# Mutations at the interface of a nanobody with the thioesterase YigI

Target, the bacterial medium/long-chain acyl-CoA thioesterase YigI: MGDFDIREQIQASLDASPFAVFCGFRAEEADKAAGRLVLRMPMRPDMERLADSGQMHGGPIACLIDTAGCYAATLVLGHGVPTINFRTDYLRPVIDSGLTAVAVVRRAGRTVTVADVDVFDDRERLVATGRATFGSRAG

Starting binder, a 117-residue nanobody (VHH): EVQLVESGGGLVQPGRSLTLSCAASGFSLRYALMGWYRQAPGKQRELVAAIIADSTDYADSVKGRFTISRDNAKNSIYLQMNSLRPEDTALYYCAAAPSRGSEFQYWGQGTQVTVSS

Modelled complex:
């Protein structure tokens, strides 16, 4: 696999997933050597906790963490991987904002790969964090 | 290629101010962990200030005197150093890490700050 533009390759994979398209995921940065992926998710009306509140439901936030971790692992390993588990800690409410996730692979082992994810709002506040574990073998 | 280039060092008198700059290329520093380190002759390199997103942290020896800031449009960080003391004399380095849980991987060449009468 060439390194011409690994970010575009990640984006193509996201664009092939109907659910990722539904969430509007955009890969903004990808760095294979650092094991780092920056993933953007816009705010959409269907993500509101309560109608017309501007408050994002926790579900999309958890999905962003799972997806950002998974694709950071894919970036390092060169293939897609299944999620074993992940933890989401919600730190601040998300109001009238899209989100940016920064995922970093902590270890890519033969059997399991672990990534940490920090999630920031448009005001650059840390609104959520998570750790995700993936199977390292192609799934 | 990731590069960090510091500037703004010099000779200043005690009590005066100096602003250091660090321009980053090869990555966006907006959500990266960025820091300023310093190393005085014969001493270990020490963290002076760090910034990630909206969060900052400072060494106790510089709190209230130094301010780290970031300009996303210029892809640069700054260190405003006020009320400079002779013990602030050091080679100042800009550093970057992938996230707040990561070790600093990228380093500039440093810019000298000398505080002397």
């Amino acid at each position: 696999m060439g390194d011409f533009d690994i970010r575009e390759q990640i984006q193509a994979s996201l664009d092939a997933s109907p659910f990722a398209v539904f969430c509007g995921f955009r890969a903004e940065e990808a760095d294979k050597a650092a094991g780092r992926l920056v993933l953007r998710m816009p705010m959409r009306p269907d993500m509101e906790r309560l109608a017309d509140s501007g408050q994002m439901h926790g579900g999309p936030i958890a999905c962003l963490i799972d997806t950002a971790g998974c694709y950071a692992a894919t970036l390092v390993l060169g293939h897609g991987v299944p999620t074993i588990n992940f933890r989401t800690d919600y730190l601040r409410p998300v109001i009238d904002s899209g989100l940016t996730a920064v995922a970093v692979v902590r270890r890519a082992g033969r059997t399991v790969t672990v990534a940490d994810v920090d999630v920031f709002d448009d005001r650059e506040r840390l609104v959520a964090t998570g750790r995700a574990t993936f199977g390292s073998r192609a799934g | 290629e990731v590069q960090l280039v510091e500037s703004g060092g010099g000779l200043v008198q005690p009590g005066r101010s100096l602003t250091l700059s660090c321009a980053a290329s090869g990555f966006s520093l907006r959500y990266a962990l960025m820091g300023w380190y310093r190393q005085a002759p014969g001493k270990q390199r020490e963290l002076v200030a760090a910034i990630i997103a909206d969060s900052t942290d400072y060494a106790d020896s510089v709190k209230g005197r130094f301010t780290i800031s970031r300009d996303n449009a210029k892809n640069s960080i700054y260190l405003q150093m006020n009320s400079l003391r002779p013990e602030d004399t050091a080679l100042y380095y800009c550093a970057a890490a992938p996230s707040r849980g990561s070790e600093f991987q990228y380093w500039g060449q440093g810019t000298q700050v000398t505080v002397s009468s």

The site lay mainly on target strands, where V102, V104 and F120 offered nonpolar surface among the charged E29, D31, R36, R106 and D118, and it extended into the loop from D122 to L126. Numbering is sequential along each chain and follows no antibody scheme. All structures and outcomes were computed, not measured, so every effect on binding is a prediction. Each step mutated the incumbent, the best design up to that point.

## CDR3 near target R106 and D31

Step 1. Following S to N at position 99, the binder was predicted to bind the target far more weakly. S99 had hydrogen-bonded to target R106. Asparagine is also polar but takes more room; whether that mattered was unclear, because the variant could not be placed reliably on the target.

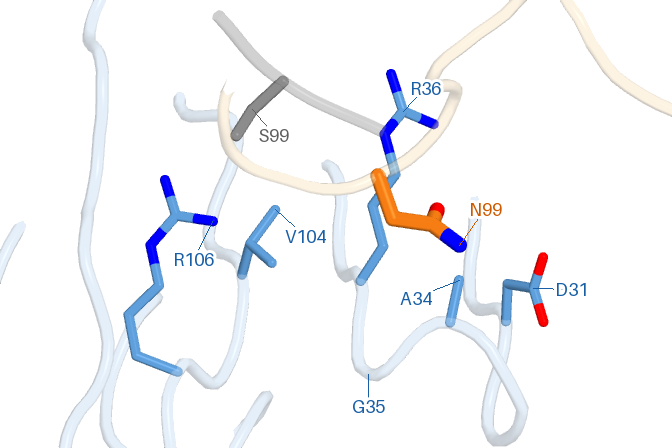
S to N at position 99, overlaid on the earlier pose, with the old side chain gray, the new one orange and target residues, including V104 and R106, blue. The close-ups each come from a single predicted structure, whose polar contacts are dashed; the text goes by what most predictions agree on, which may be fewer bonds.

Step 2. The binder with Y to P at position 106 was predicted to underperform the incumbent by a wide margin. Binder Y106 had only grazed target D31, yet the variant had no dependable binding orientation. Proline restricts the backbone and lacks an amide hydrogen, so it may have distorted the base of CDR3.

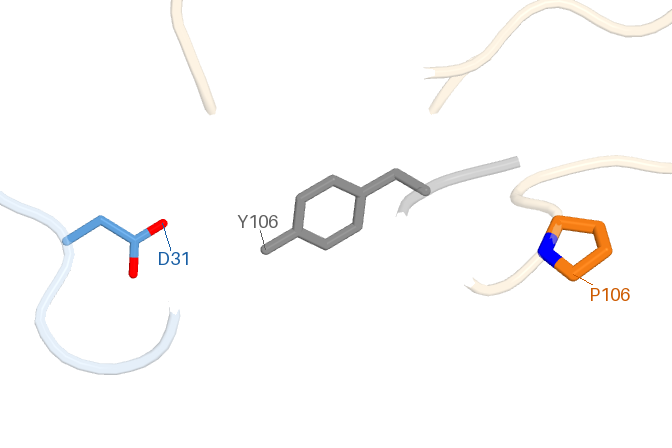
Y to P at position 106, overlaid on the earlier pose beside target D31.

Step 3. Combining R to N at position 30, in CDR1, with S to L at position 99 seemed to hurt predicted binding badly. R30 had formed a salt bridge with target E124, and S99 a hydrogen bond with target R106. Neither replacement could reproduce its predecessor's interaction, and no trustworthy complex emerged. Their separate effects were unresolved, and the starting design remained the incumbent.

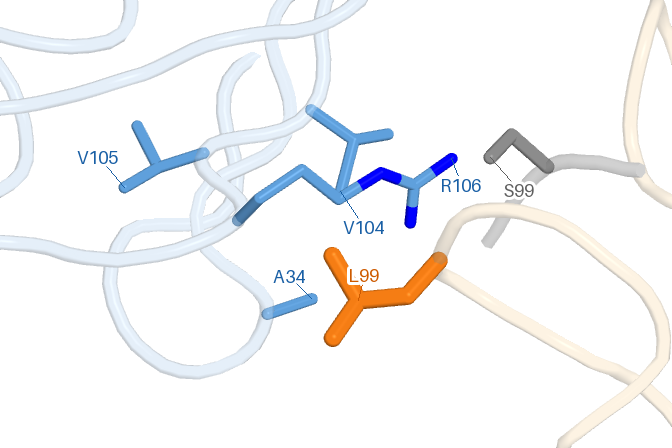
S to L at position 99, overlaid on the earlier pose near target A34, V104 and R106.

## The strand face around target D118 and F120

Step 4. Per the model, I to Y at position 52 probably enhanced recognition of the target greatly. In CDR2, I52 had made no consistent contact, whereas Y52 lay against target F120 and hydrogen-bonded to target D118. A ring tipped with a hydroxyl plausibly suited these adjacent aromatic and acidic residues. The mutation was carried forward, although binder A53 lost its packing against target E124 and binder S99 its bond to target R106.

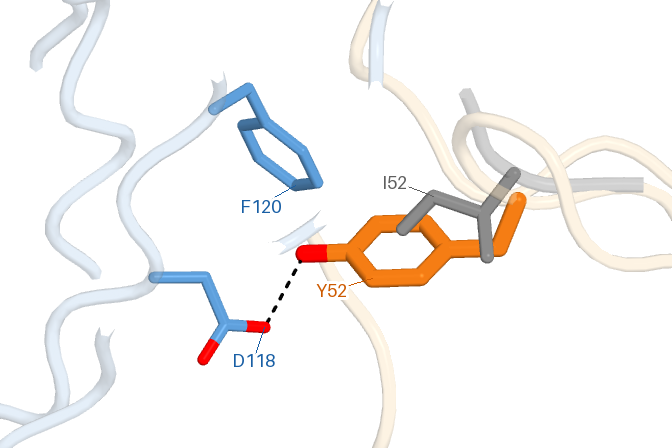
I to Y at position 52, with target D118 and F120.

Step 5. Following S to F at position 99, the target was expected to be bound worse than by the incumbent. S99 now only brushed target V102, V104 and D118, while F99 rested against V104, D116, V117 and D118. Binder D54 gained a salt bridge to target R92, but binder S28, R100 and Y106 lost hydrogen bonds to target E29, R106 and D31, respectively. Accommodating the ring may have shifted the binder.

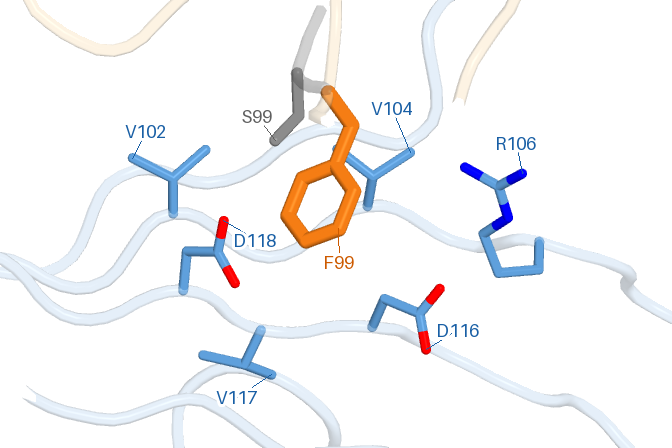
S to F at position 99, with target V104, D116, V117 and D118.

Step 6. Y to I at position 31 made predicted binding weaker. This CDR1 residue still covered target T100, V102 and F120, and added V38. However, binder R30 and framework R70 both lost salt bridges to target E124, and R30 exchanged a hydrogen bond to the target D122 backbone for one to T100. Binder D54 again paired with target R92. The aromatic ring may have helped to position its neighbors.

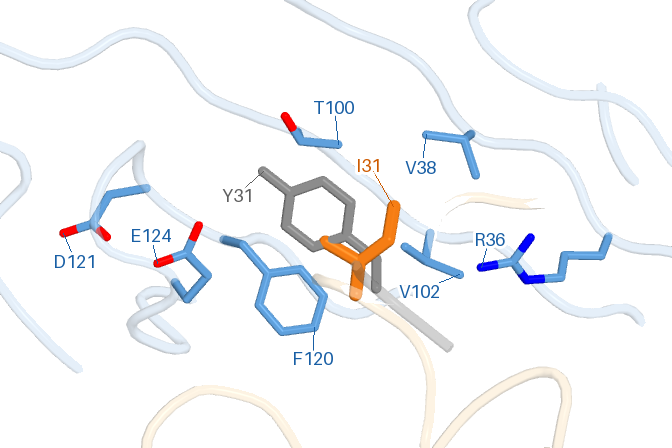
Y to I at position 31, with target V38, T100, V102, F120 and E124.

Step 7. Following S to D at position 102, the binder bound the target more weakly in the model. A CDR3 hydrogen bond to target R106 became a salt bridge, binder S99 regained its bond to that arginine, and binder D54 paired with target R92. Meanwhile, binder S28, R30 and P98 lost hydrogen bonds to target E29, D122 and R36, respectively. These losses, or the cost of desolvating a carboxylate, may have outweighed the new pairings.

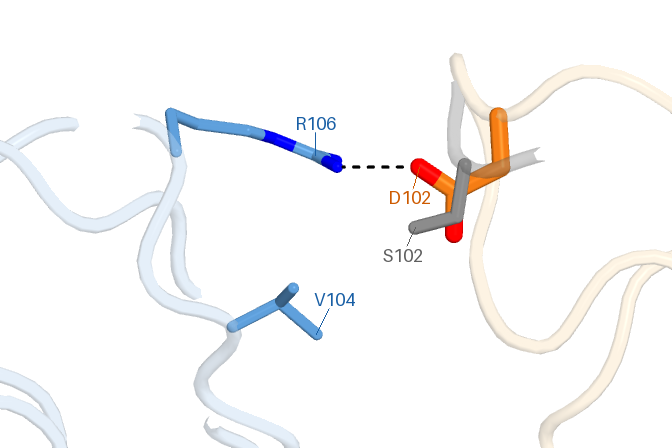
S to D at position 102, with target V104 and R106.

Step 8. The binder with Y to F at position 31 and A to Y at position 32 was predicted to outbind the incumbent. F31 kept the packing against target T100, V102 and F120, added E124, and made a backbone hydrogen bond to R36. Y32 lay against target R36, which A32 had scarcely reached; aromatic rings often suit arginine's flat, charged end. Binder S28, R30 and Y106 each lost a hydrogen bond. Both mutations were carried forward, and neither could be credited alone.

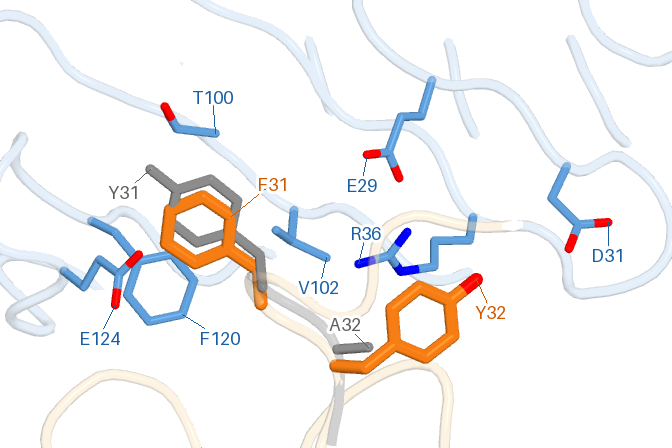
Y to F at position 31 and A to Y at position 32, with target R36, T100, V102, F120 and E124.

## The target's E124 loop and the adjoining strand

Step 9. The change from D to I at position 54 seemed to do essentially nothing to predicted binding and was not retained. Both CDR2 residues leaned on target E124 and R125. The backbone-to-backbone hydrogen bond with E124 disappeared, while binder A53 gained packing there, perhaps in compensation. A negative charge appeared dispensable here.

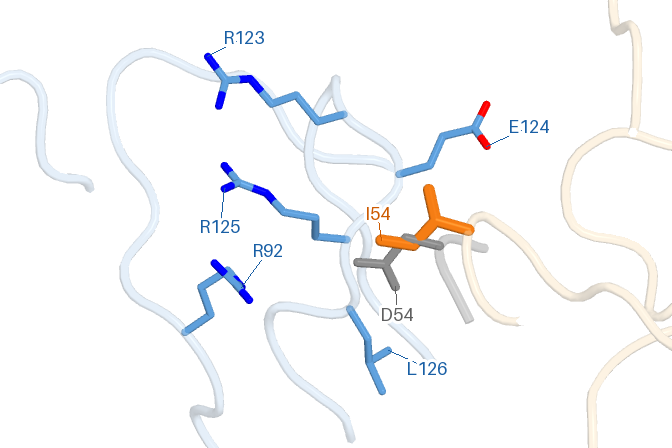
D to I at position 54, with target R92, E124 and R125.

Step 10. Per the model, R to V at position 100 probably impaired recognition. In CDR3, R100 had packed against target D118, formed a salt bridge with it and hydrogen-bonded to target T129. Valine preserved only the backbone hydrogen bond to target R106, suggesting that arginine's reach and charge had contributed.

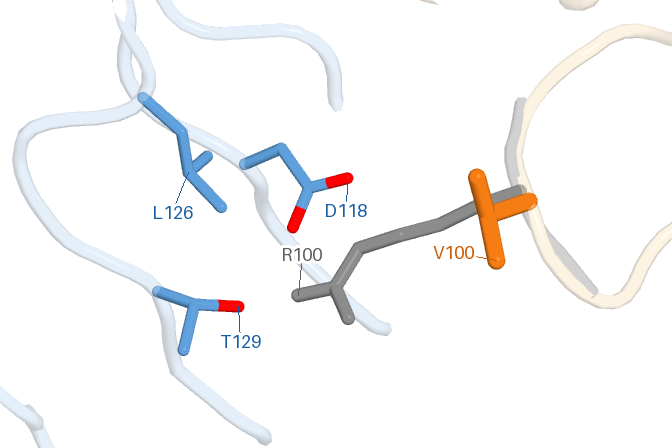
R to V at position 100, with target D118, L126 and T129.

Step 11. Following A to G at position 53, the target was expected to be bound better than by the incumbent. A53 had pressed against target F120, whereas G53 only skimmed F120 and E124, and binder S99 recovered its hydrogen bond to target R106. The local contacts did not explain the gain, though glycine may have let CDR2 settle more comfortably. The mutation was carried forward.

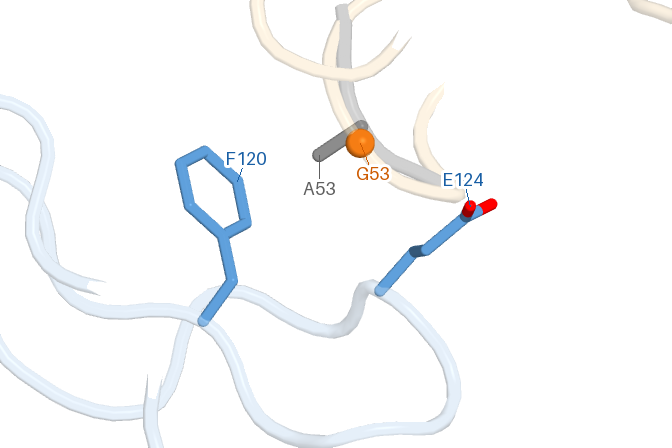
A to G at position 53, with target F120 and E124.

Step 12. G to H at position 53 made computed binding much weaker. Unlike glycine, histidine packed against target F120 and L126, but binder D54 lost both its backbone hydrogen bond to target E124 and its packing against E124 and R125. The added bulk probably pushed this part of CDR2 off the target loop.

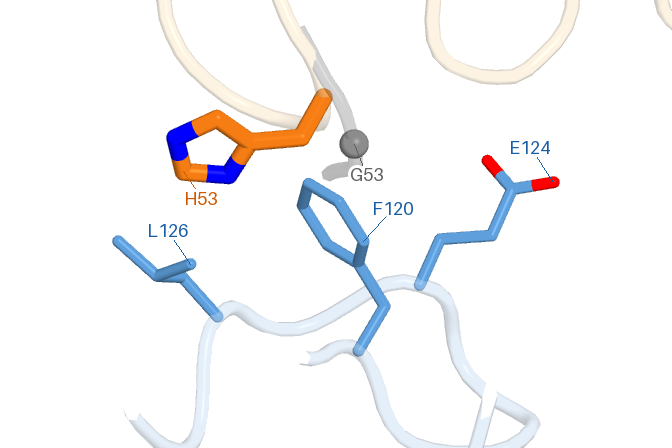
G to H at position 53, with target F120, E124 and L126.

## The patch around target E29 and R36

Step 13. Following Y to R at position 32 and P to M at position 98, the binder was predicted to bind more weakly. R32 still lay against target R36 and gained a salt bridge to target E29, but brought two positive charges together. M98 kept proline's backbone hydrogen bond to target R36 and added packing against A34, R36 and V104. Repulsion or a looser CDR3 could have been responsible.

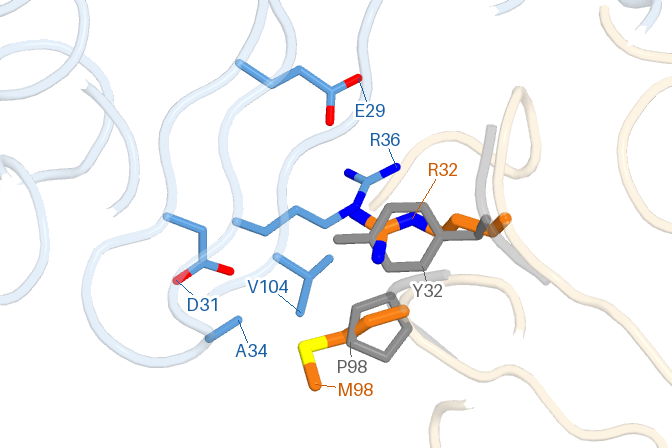
Y to R at position 32 and P to M at position 98, with target E29, A34, R36 and V104.

Step 14. The binder with Y to K at position 32 and G to H at position 53 fell far short of the incumbent in predicted binding. K32 paired with target E29 but placed a positive charge against target R36, where tyrosine had been neutral. H53 met target F120, and binder P98 gained packing against target A34. Binder D54 again lost its hold on target E124 and R125, and step 12 suggested that histidine alone could explain much of the decline.

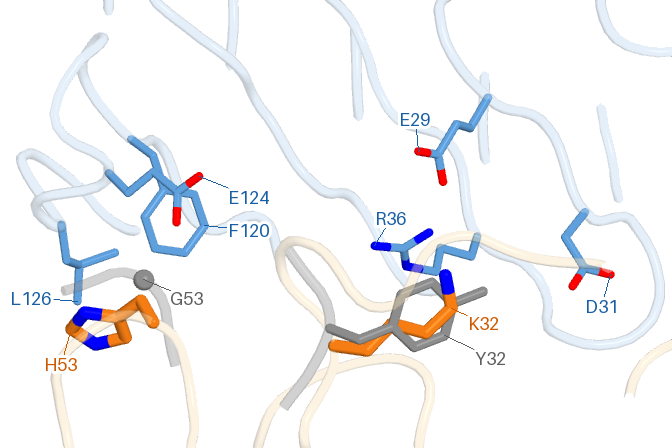
Y to K at position 32 and G to H at position 53, with target E29, R36, F120 and E124.

Step 15. The change from Y to K at position 32 alone seemed to hurt predicted binding, though less than it had together with H53. Lysine kept the packing against target R36 and added the salt bridge to target E29. That bridge apparently did not repay the loss of the ring and the closeness of like charges.

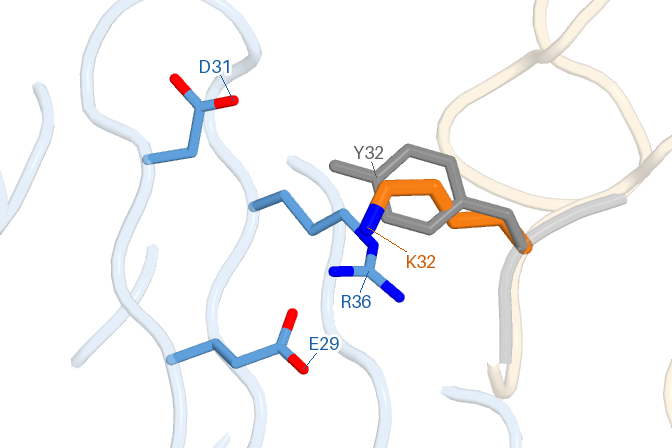
Y to K at position 32, with target E29, D31 and R36.

## The interface as a whole

The best design came from step 11. It carried F31, Y32, Y52 and G53 and was predicted to bind far better than the start.

Its sequence: EVQLVESGGGLVQPGRSLTLSCAASGFSLRFYLMGWYRQAPGKQRELVAAIYGDSTDYADSVKGRFTISRDNAKNSIYLQMNSLRPEDTALYYCAAAPSRGSEFQYWGQGTQVTVSS

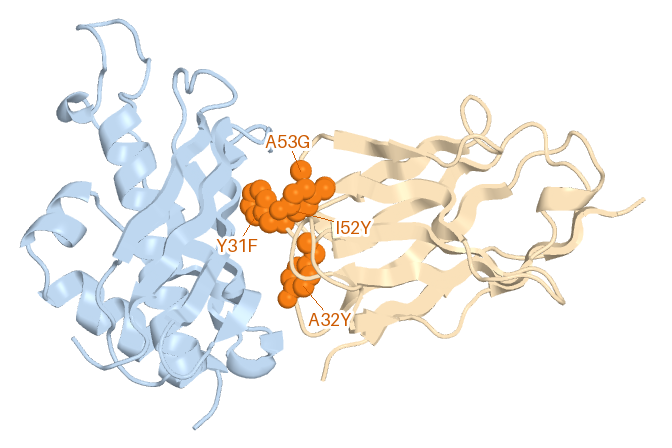
The whole final complex, with the target pale blue, the binder pale orange and side chains differing from the start as orange spheres.

The predictions favored aromatic binder residues over the strands: F31 on target T100, V102 and F120, Y32 on target R36, and Y52 spanning target D118 and F120. Polar contacts flanked them, with binder R30, R70 and N72 engaging target E124, and binder S99 and S102 engaging target R106. Arginine was preferred to valine at binder position 100, although only its backbone bond persisted in the final model. Position 54 accepted aspartate or isoleucine, both resting on the target loop, and position 53 did best as glycine.

The predictions disfavored bulk at binder positions 53 and 99, isoleucine at 31, positive charge at 32, aspartate at 102 and proline at 106. Extra packing or a new salt bridge tended not to help when it displaced existing contacts or sat beside a like charge.